# A nanobody against a Flavobacterium RelE/ParE family toxin

The target, a Flavobacterium type II toxin-antitoxin system toxin of the RelE/ParE family: MESKIIWSIDALKQLEDIHFFILFESKSISIADKVIDKIFESTAVLKTNPEIYKLDKLKTKNDGTFRTYFVYDFQISYRINTNIIQILRVRHNSRKPKDLK

The starting binder, a nanobody of 121 residues: QVQLQESGGGLVQPGGSLRLSCAASGRIDNSDRSSWFRQAPGKEREFVATARGSEEFEFYADSVQGRFTVSRDNAKNTVYLQMNSLKPEDTAVYYCAIRVYRLIGEPGWYWGQGTQVTVSS

Co-folded model of the target and the binder:
Amino acid sequence: MESKIIWSIDALKQLEDIHFFILFESKSISIADKVIDKIFESTAVLKTNPEIYKLDKLKTKNDGTFRTYFVYDFQISYRINTNIIQILRVRHNSRKPKDLK
Amino acid sequence: QVQLQESGGGLVQPGGSLRLSCAASGRIDNSDRSSWFRQAPGKEREFVATARGSEEFEFYADSVQGRFTVSRDNAKNTVYLQMNSLKPEDTAVYYCAIRVYRLIGEPGWYWGQGTQVTVSS
């Protein structure tokens, strides 16, 4: 049985911000699109293996449902909720996007 | 689902101007990204311009910077490309594309069918 991926409104806005950040830094629409596509594709494994990534140790009162991982220099935070995987945030690492090649 | 229809193409002399329109039949969200691409005969499709629907963030290919302007009218659900100082090398079919993000489901691209722009004496 596969879980459903649900993106928060905040996470979707963060993806668009990331796209424009990469676009302005790299001057390449293809690099920016590739990064966003990779972030979306990275969530597919969560449908069948929701606990594949580490617990988010910075989350207070983490009941084992808040987890996090990286795609390139971007950190994805998600929560496991029965048959639903909620993508909560996508945040830029402190390193520059031009390291994404 | 979103359907896109471009209009405003045509034949124009070098130095002339055209304004392309891309009417969307579905809702265009402020978070959706609007882009223009073009394809000349025998060449790969190339990026022209992109804009975020709710913000002042715009980005242009070097070959059109300073000559083309992308804009959006949310009330008319329409994206525009103003093309000034047109050159023969701008001759191409111009495509409107919208990248859509959904709360549930896969993200996707929606493409128009294209409008021909010909710049010739």

The site was a mostly helical surface running from the target's Ile9 to Glu41, where hydrophobic side chains lay among charged ones. Residues are numbered sequentially along each chain, without an antibody numbering scheme. All structures and binding effects described here were computed predictions, and none was measured.

Each trial made one or more swaps in the template, the best design up to that point. The first template was the starting nanobody, which the prediction could not place confidently on the toxin.

## The CDR1 and CDR3 loops

Trial 1 changed CDR1 arginine 33 to valine and came out behind in the prediction. A long, charged side chain became a short, branched one, but neither design had a reliable pose from which to read a cause.

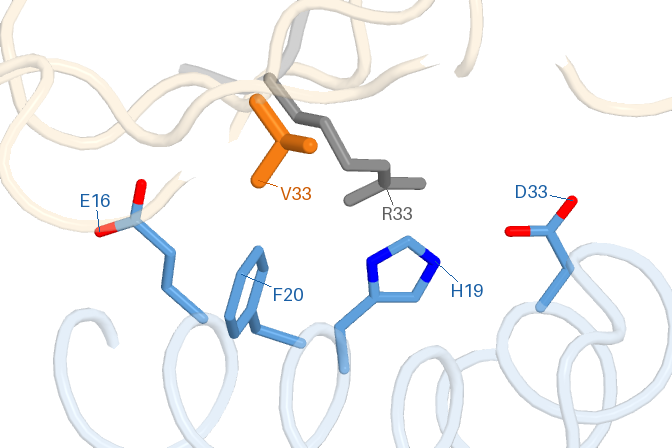
Arginine 33 to valine, with the old side chain gray, the new one orange, and target Glu16, His19, Phe20 and Asp33 blue. In every panel, a dashed line is a polar contact in that particular model; the description keeps to bonds found in a majority of the models.

Trial 2, tyrosine 101 to glutamate in CDR3, also fell behind. It traded an aromatic ring for a negative charge, and the binder's placement remained uncertain.

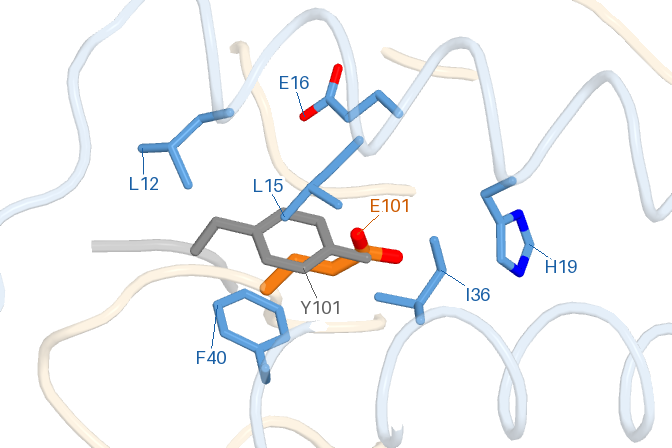
Tyrosine 101 to glutamate, shown with target Leu12, Glu16, His19 and Phe40.

Trial 3 combined arginine 33 to leucine with proline 107 to glycine in CDR3, and the pair trailed the template. With no dependable pose, the contacts offered no explanation, and neither swap could be judged alone.

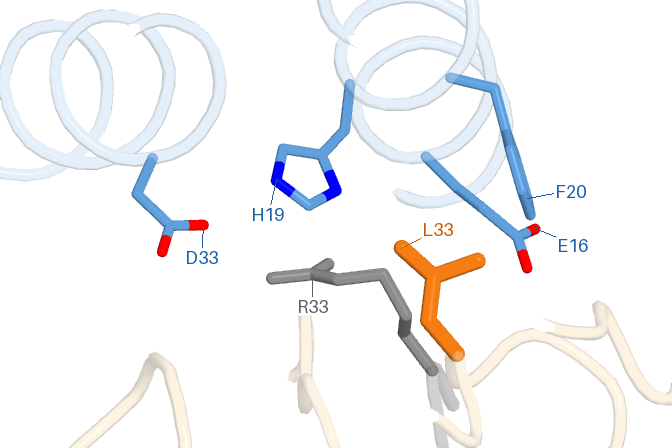
Arginine 33 to leucine, shown with target Glu16, His19, Phe20 and Asp33.

In trial 4, CDR3 glutamate 106 to proline came out ahead in the prediction and became the template. The binder now had a defined pose, although Pro106 itself made no consistent contact with the toxin. The benefit may have been indirect, since proline restricts a loop's backbone and the swap also removed a negative charge.

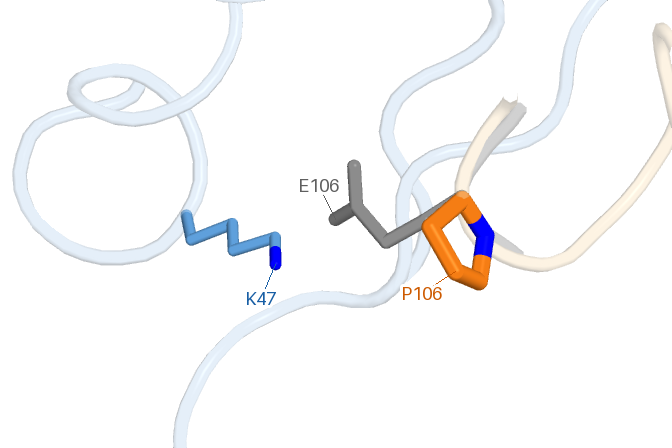
Glutamate 106 to proline, shown with target Lys47.

Trial 5 changed CDR1 serine 31 to alanine and tyrosine 101 to tryptophan, and landed far behind. In the template, Ser31 only grazed target Glu16, whereas Tyr101 lay against target Leu12, Glu16, Ile36 and Phe40 and hydrogen-bonded to Glu16. The variant had no reliable pose. Tryptophan's larger ring system may have fitted poorly, though its effect was not separated from alanine's.

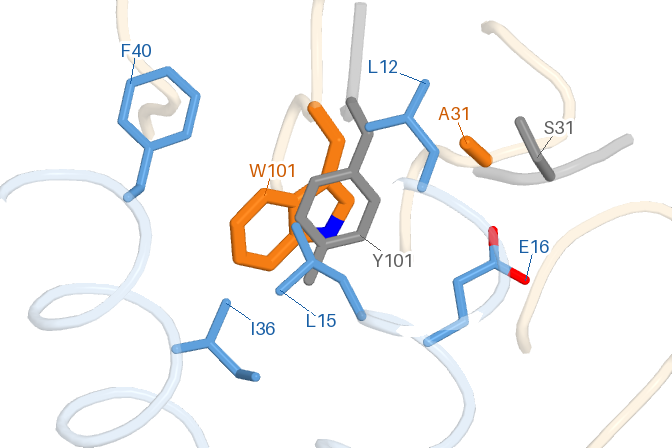
Tyrosine 101 to tryptophan and serine 31 to alanine, shown with target Leu12, Glu16, Ile36 and Phe40.

Proline 107 to leucine put trial 6 behind the template. Pro107 had rested on target Phe40, and with leucine the binder could no longer be placed with confidence. Hydrophobicity alone was apparently insufficient here, perhaps because leucine needed more room.

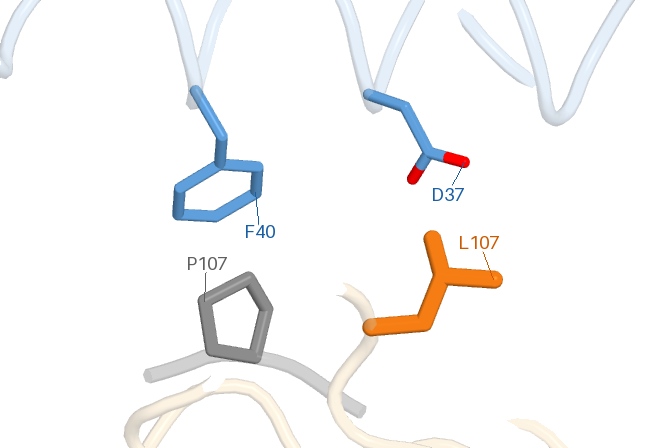
Proline 107 to leucine, laid onto the template's pose, with target Asp37 and Phe40.

## The surface around target Glu16 and Phe20

Trial 7 paired CDR2 phenylalanine 57 to aspartate with CDR3 leucine 103 to serine. It moved ahead in the prediction, and both swaps were kept. Asp57 still lay against target Phe20, so that contact did not require a ring. Ser103 gave up leucine's packing on target Ile9, but kept the main-chain hydrogen bond with target Trp7 and added one from its hydroxyl to Trp7's backbone. Binder Arg52 also came against target Asp17. The new hydrogen bond may have helped, but neither swap was tested alone.

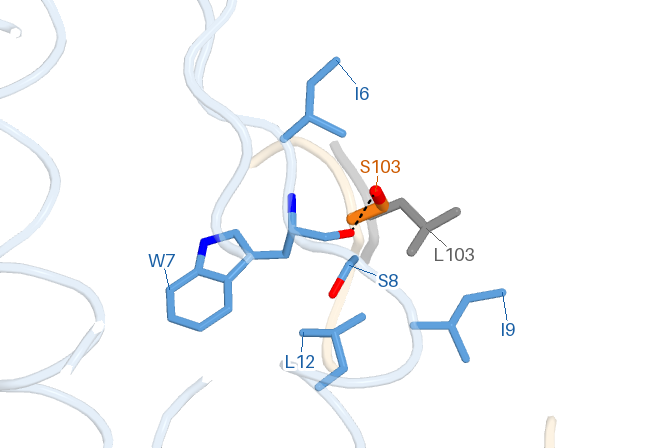
Leucine 103 to serine, shown with target Trp7, Ile9 and Leu12.

Trial 8 changed CDR2 threonine 50 to arginine and tyrosine 101 to arginine, and came out behind. Arg50 touched target Phe20 as threonine had. Arg101 still lay against target Glu16, but lacked tyrosine's hydrogen bond to it and its packing on target Ile36 and Phe40. The pose shifted, drawing the binder's framework residues Phe37 and Phe47 into new contacts while its Arg33 left target His19 and Phe20. A positive charge near Glu16 seemed a poor substitute for the ring, although either swap could have caused the setback.

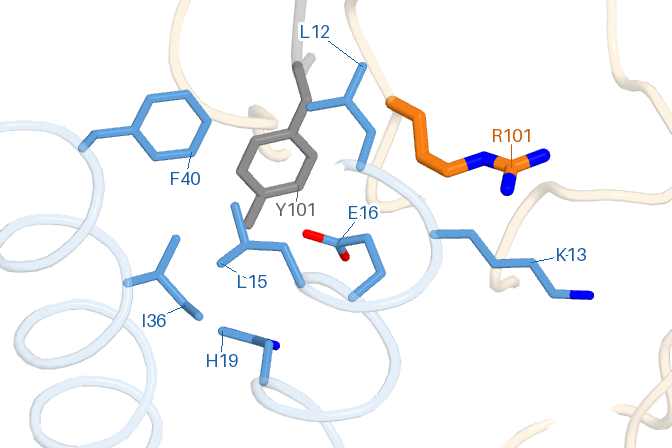
Tyrosine 101 to arginine, shown with target Glu16, His19, Ile36 and Phe40.

With proline 107 to lysine, trial 9 finished behind. Lysine still reached target Phe40, but the binder shifted. Its Arg33 lost hold of target His19 and Asp33 while gaining packing on Glu16, and its framework picked up target Leu23 and Ile29. As with leucine, a longer side chain at 107 appeared to disturb the wider fit.

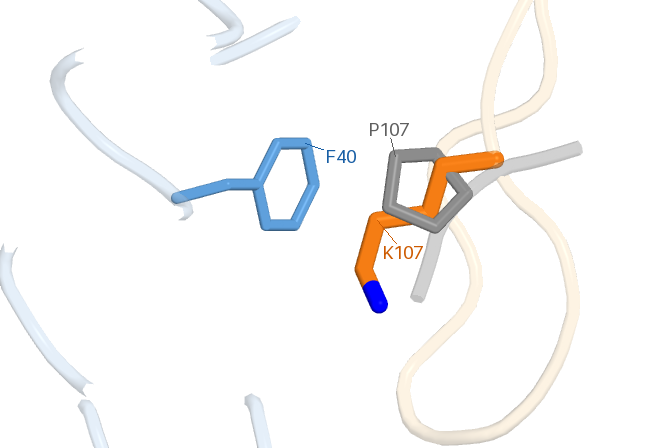
Proline 107 to lysine, shown with target Phe40.

Trial 10 changed tyrosine 101 to aspartate and dropped far behind in the prediction. Tyrosine's hydrogen bond to target Glu16 and its packing on Ile36 and Phe40 gave way to an uncertain pose. Aspartate was probably too short and polar for those hydrophobic residues, and its charge would be expected to repel Glu16.

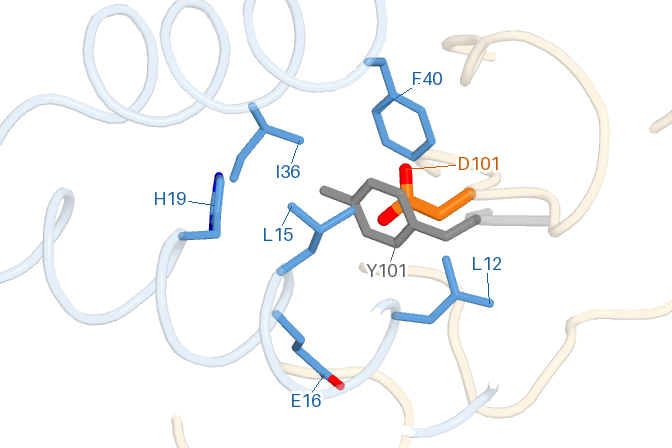
Tyrosine 101 to aspartate, shown with target Glu16, His19, Ile36 and Phe40.

Trial 11 made arginine 33 to leucine on its own, came out ahead, and became the template. Arginine had formed salt bridges with target Glu16 and Asp33, hydrogen-bonded to His19, and packed on His19 and Phe20. Leucine simply rested against Glu16 and His19. Elsewhere, binder Arg52 gained a salt bridge to Glu16, and binder Phe37 and Phe59 met target Ile29 and Phe20, respectively. Binder Tyr101 lost its contact with target Phe40, and Ser103 its side-chain bond to target Trp7.

Salt bridges must repay the cost of stripping water from their charges, so a nonpolar residue may have served better while Arg52 took over Glu16. Any such advantage seemed to depend on context, since valine alone and leucine with Gly107 had both trailed the starting design.

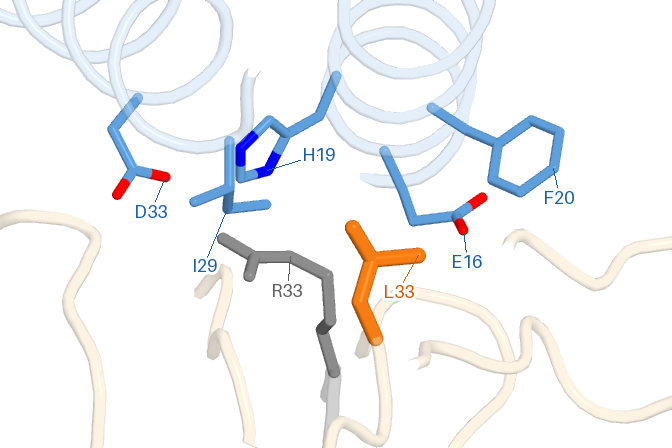
Arginine 33 to leucine, shown with target Glu16, His19, Phe20 and Asp33.

Trial 12 changed serine 31 to isoleucine, glutamate 56 to arginine, isoleucine 104 to leucine and proline 107 to glycine. The combination came out ahead in the prediction and was carried forward whole. Ile31 packed against target Leu12, Lys13 and Glu16, which serine had only brushed. Gly107 exchanged proline's packing on target Ile36 and Phe40 for a backbone hydrogen bond to Asp37. Position 56 in CDR2 had no lasting contact before or after, and position 104 in CDR3 moved its faint touch from target Ile5 and Ile6 to Phe40.

The backbones of binder Asp32 and Ser54 gained hydrogen bonds to target Glu16, and Leu33 moved from Glu16 to Phe20. Binder Tyr101 left target Leu12, and the main-chain bond between Ser103 and target Trp7 disappeared. Fuller packing and new backbone bonds plausibly outweighed the losses, but no single swap could take the credit.

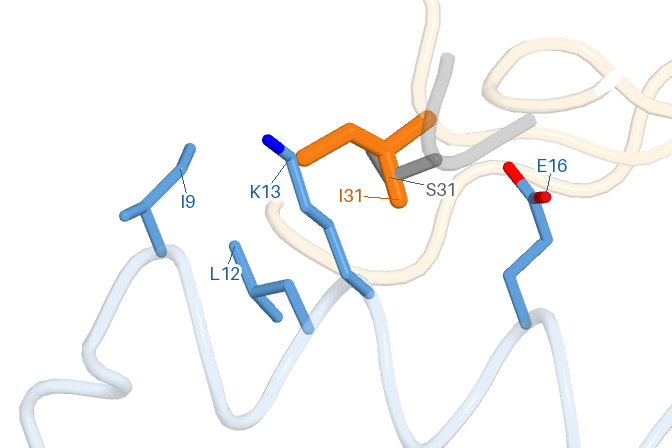
Serine 31 to isoleucine, shown with target Ile9, Leu12, Lys13 and Glu16.

## The aromatic and charged contacts of CDR2 and CDR3

Trial 13, CDR2 glutamate 58 to threonine with tyrosine 101 to isoleucine, fell far behind. Position 58 only skimmed target Phe20 in either form. Tyr101 had by now settled among target Leu15, Glu16, His19, Ile36 and Phe40, with a hydrogen bond to His19, whereas isoleucine reached only Leu12. Binder Ile31 and Ser54 also lost their hold on Glu16. The missing tyrosine was the likelier cause, though the swaps were made together.

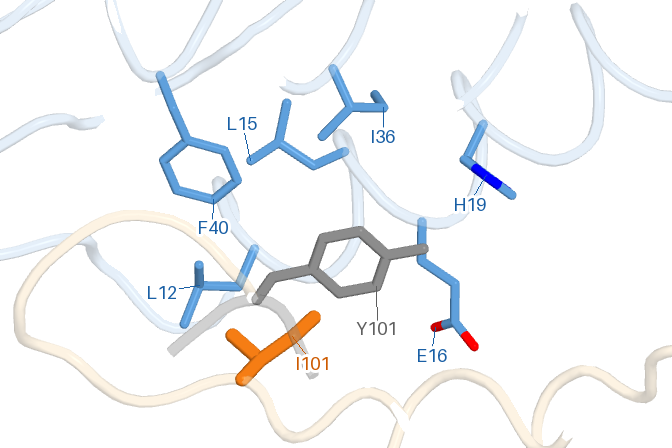
Tyrosine 101 to isoleucine, shown with target Leu12, Leu15, His19, Ile36 and Phe40.

Changing CDR2 arginine 52 to histidine left trial 14 far behind in the prediction. Arginine had formed salt bridges with target Glu16 and Asp17 while lying against Phe20, and the variant had no dependable pose. Histidine, shorter and mostly uncharged at neutral pH, probably could not engage that acidic pair.

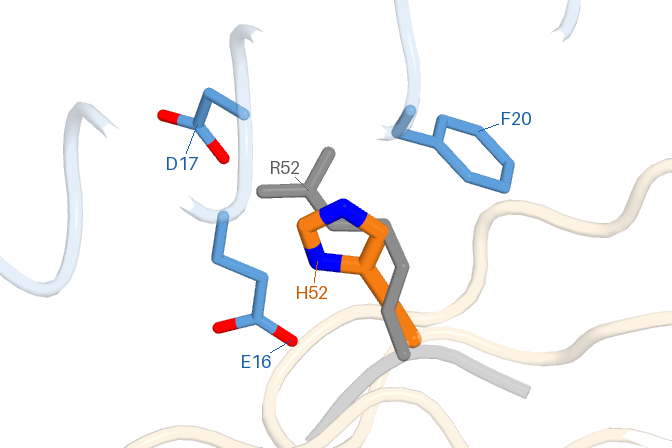
Arginine 52 to histidine, shown with target Glu16, Asp17 and Phe20.

Trial 15 changed tyrosine 101 to phenylalanine and came out far behind, although only a hydroxyl had been removed. The ring still touched target Glu16, His19 and Ile36, but lost Leu15, Phe40 and the hydrogen bond to His19. Binder Asp32, Leu33 and Phe47 lost contacts too. Binder Glu55 gained a salt bridge to target Lys13, but like charges also met: Glu55 with target Asp17, and binder Arg52 with Lys13. The hydroxyl thus appeared to position the ring and, through it, the surrounding interface.

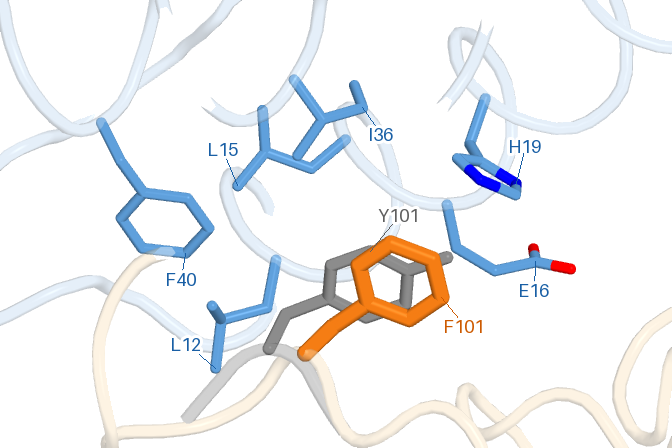
Tyrosine 101 to phenylalanine, shown with target Leu15, Glu16, His19, Ile36 and Phe40.

In trial 16, arginine 99 to lysine and arginine 102 to threonine, both in CDR3, put the design far behind. Lys99 kept the positive charge, yet lay against target His19 instead of forming arginine's salt bridge with Asp37. Thr102 only brushed target Trp7 and Leu12, where arginine had packed on Leu12. Some new packing appeared elsewhere, but the backbone bonds from binder Asp32 and Ser54 to target Glu16 were lost. Arginine's reach may have mattered at either position.

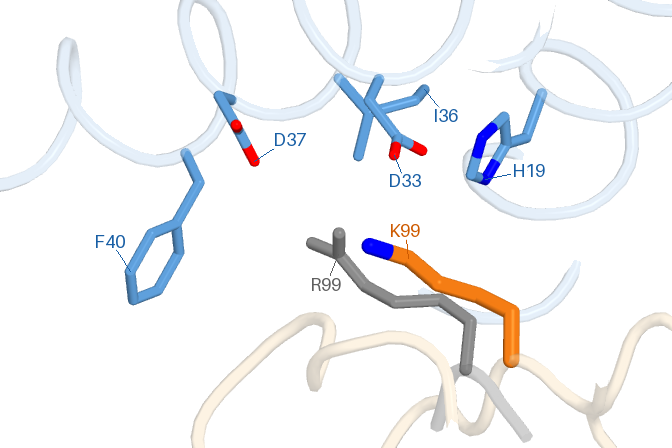
Arginine 99 to lysine, shown with target His19, Asp33 and Asp37.

Trial 17 changed leucine 33 to proline, glutamate 55 to glycine, arginine 99 to phenylalanine and tyrosine 101 to asparagine. It came out far behind in the prediction and had no reliable pose. Glu55 had been only loosely in touch with the toxin, but the other swaps replaced the leucine on target His19 and Phe20, the arginine paired with target Asp37, and the closely packed tyrosine. Their separate costs could not be resolved.

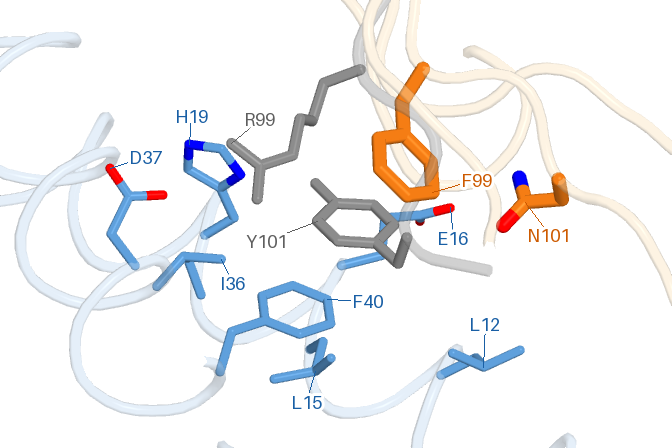
Tyrosine 101 to asparagine and arginine 99 to phenylalanine, laid onto the template's pose, with target His19, Ile36, Asp37 and Phe40.

## The assembled interface

The best design was that of trial 12, which stood far ahead of the start in the prediction and had a confidently modelled interface. It carried the new residues Ile31, Leu33, Arg56, Asp57, Ser103, Leu104, Pro106 and Gly107.

Its sequence was: QVQLQESGGGLVQPGGSLRLSCAASGRIDNIDLSSWFRQAPGKEREFVATARGSERDEFYADSVQGRFTVSRDNAKNTVYLQMNSLKPEDTAVYYCAIRVYRSLGPGGWYWGQGTQVTVSS

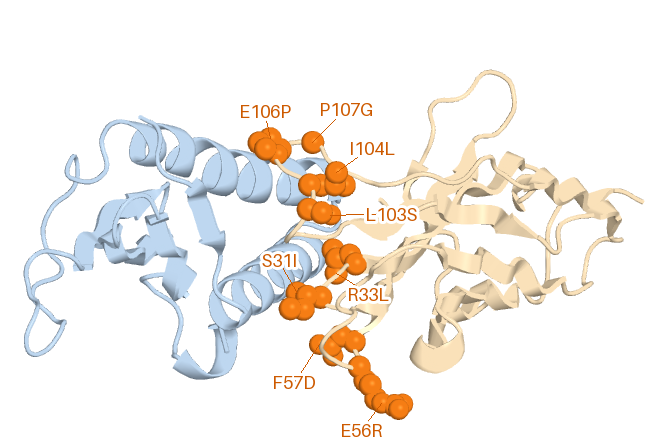
The whole final complex, with the target pale blue, the binder pale orange, and side chains that differ from the start as orange spheres.

The predictions most clearly favored tyrosine at binder position 101, with its ring among target Leu15, Ile36 and Phe40 and its hydroxyl bonded to His19. They also favored arginine at 52, facing target Glu16 and Asp17. Binder Asp32 and Ser54 added hydrogen bonds to Glu16. Arginines at 99, paired with target Asp37, and at 102, against target Leu12, were supported only by trials with combined swaps.

Around these anchors, the favored design used nonpolar packing. Leu33 covered target His19 and Phe20, Ile31 lay on target Leu12 and Lys13, and binder Phe37, Phe47, Phe59 and Trp109, which were never varied, covered the patch around target Leu23, Phe24 and Ile29. In CDR3, the predictions favored proline at 106, which eventually rested on target Asp37, Phe40 and Glu41, and a compact residue at 107.

For predicted binding, the changes to avoid were long side chains at 107, histidine at 52, and every replacement tried for Tyr101, even one as close as phenylalanine.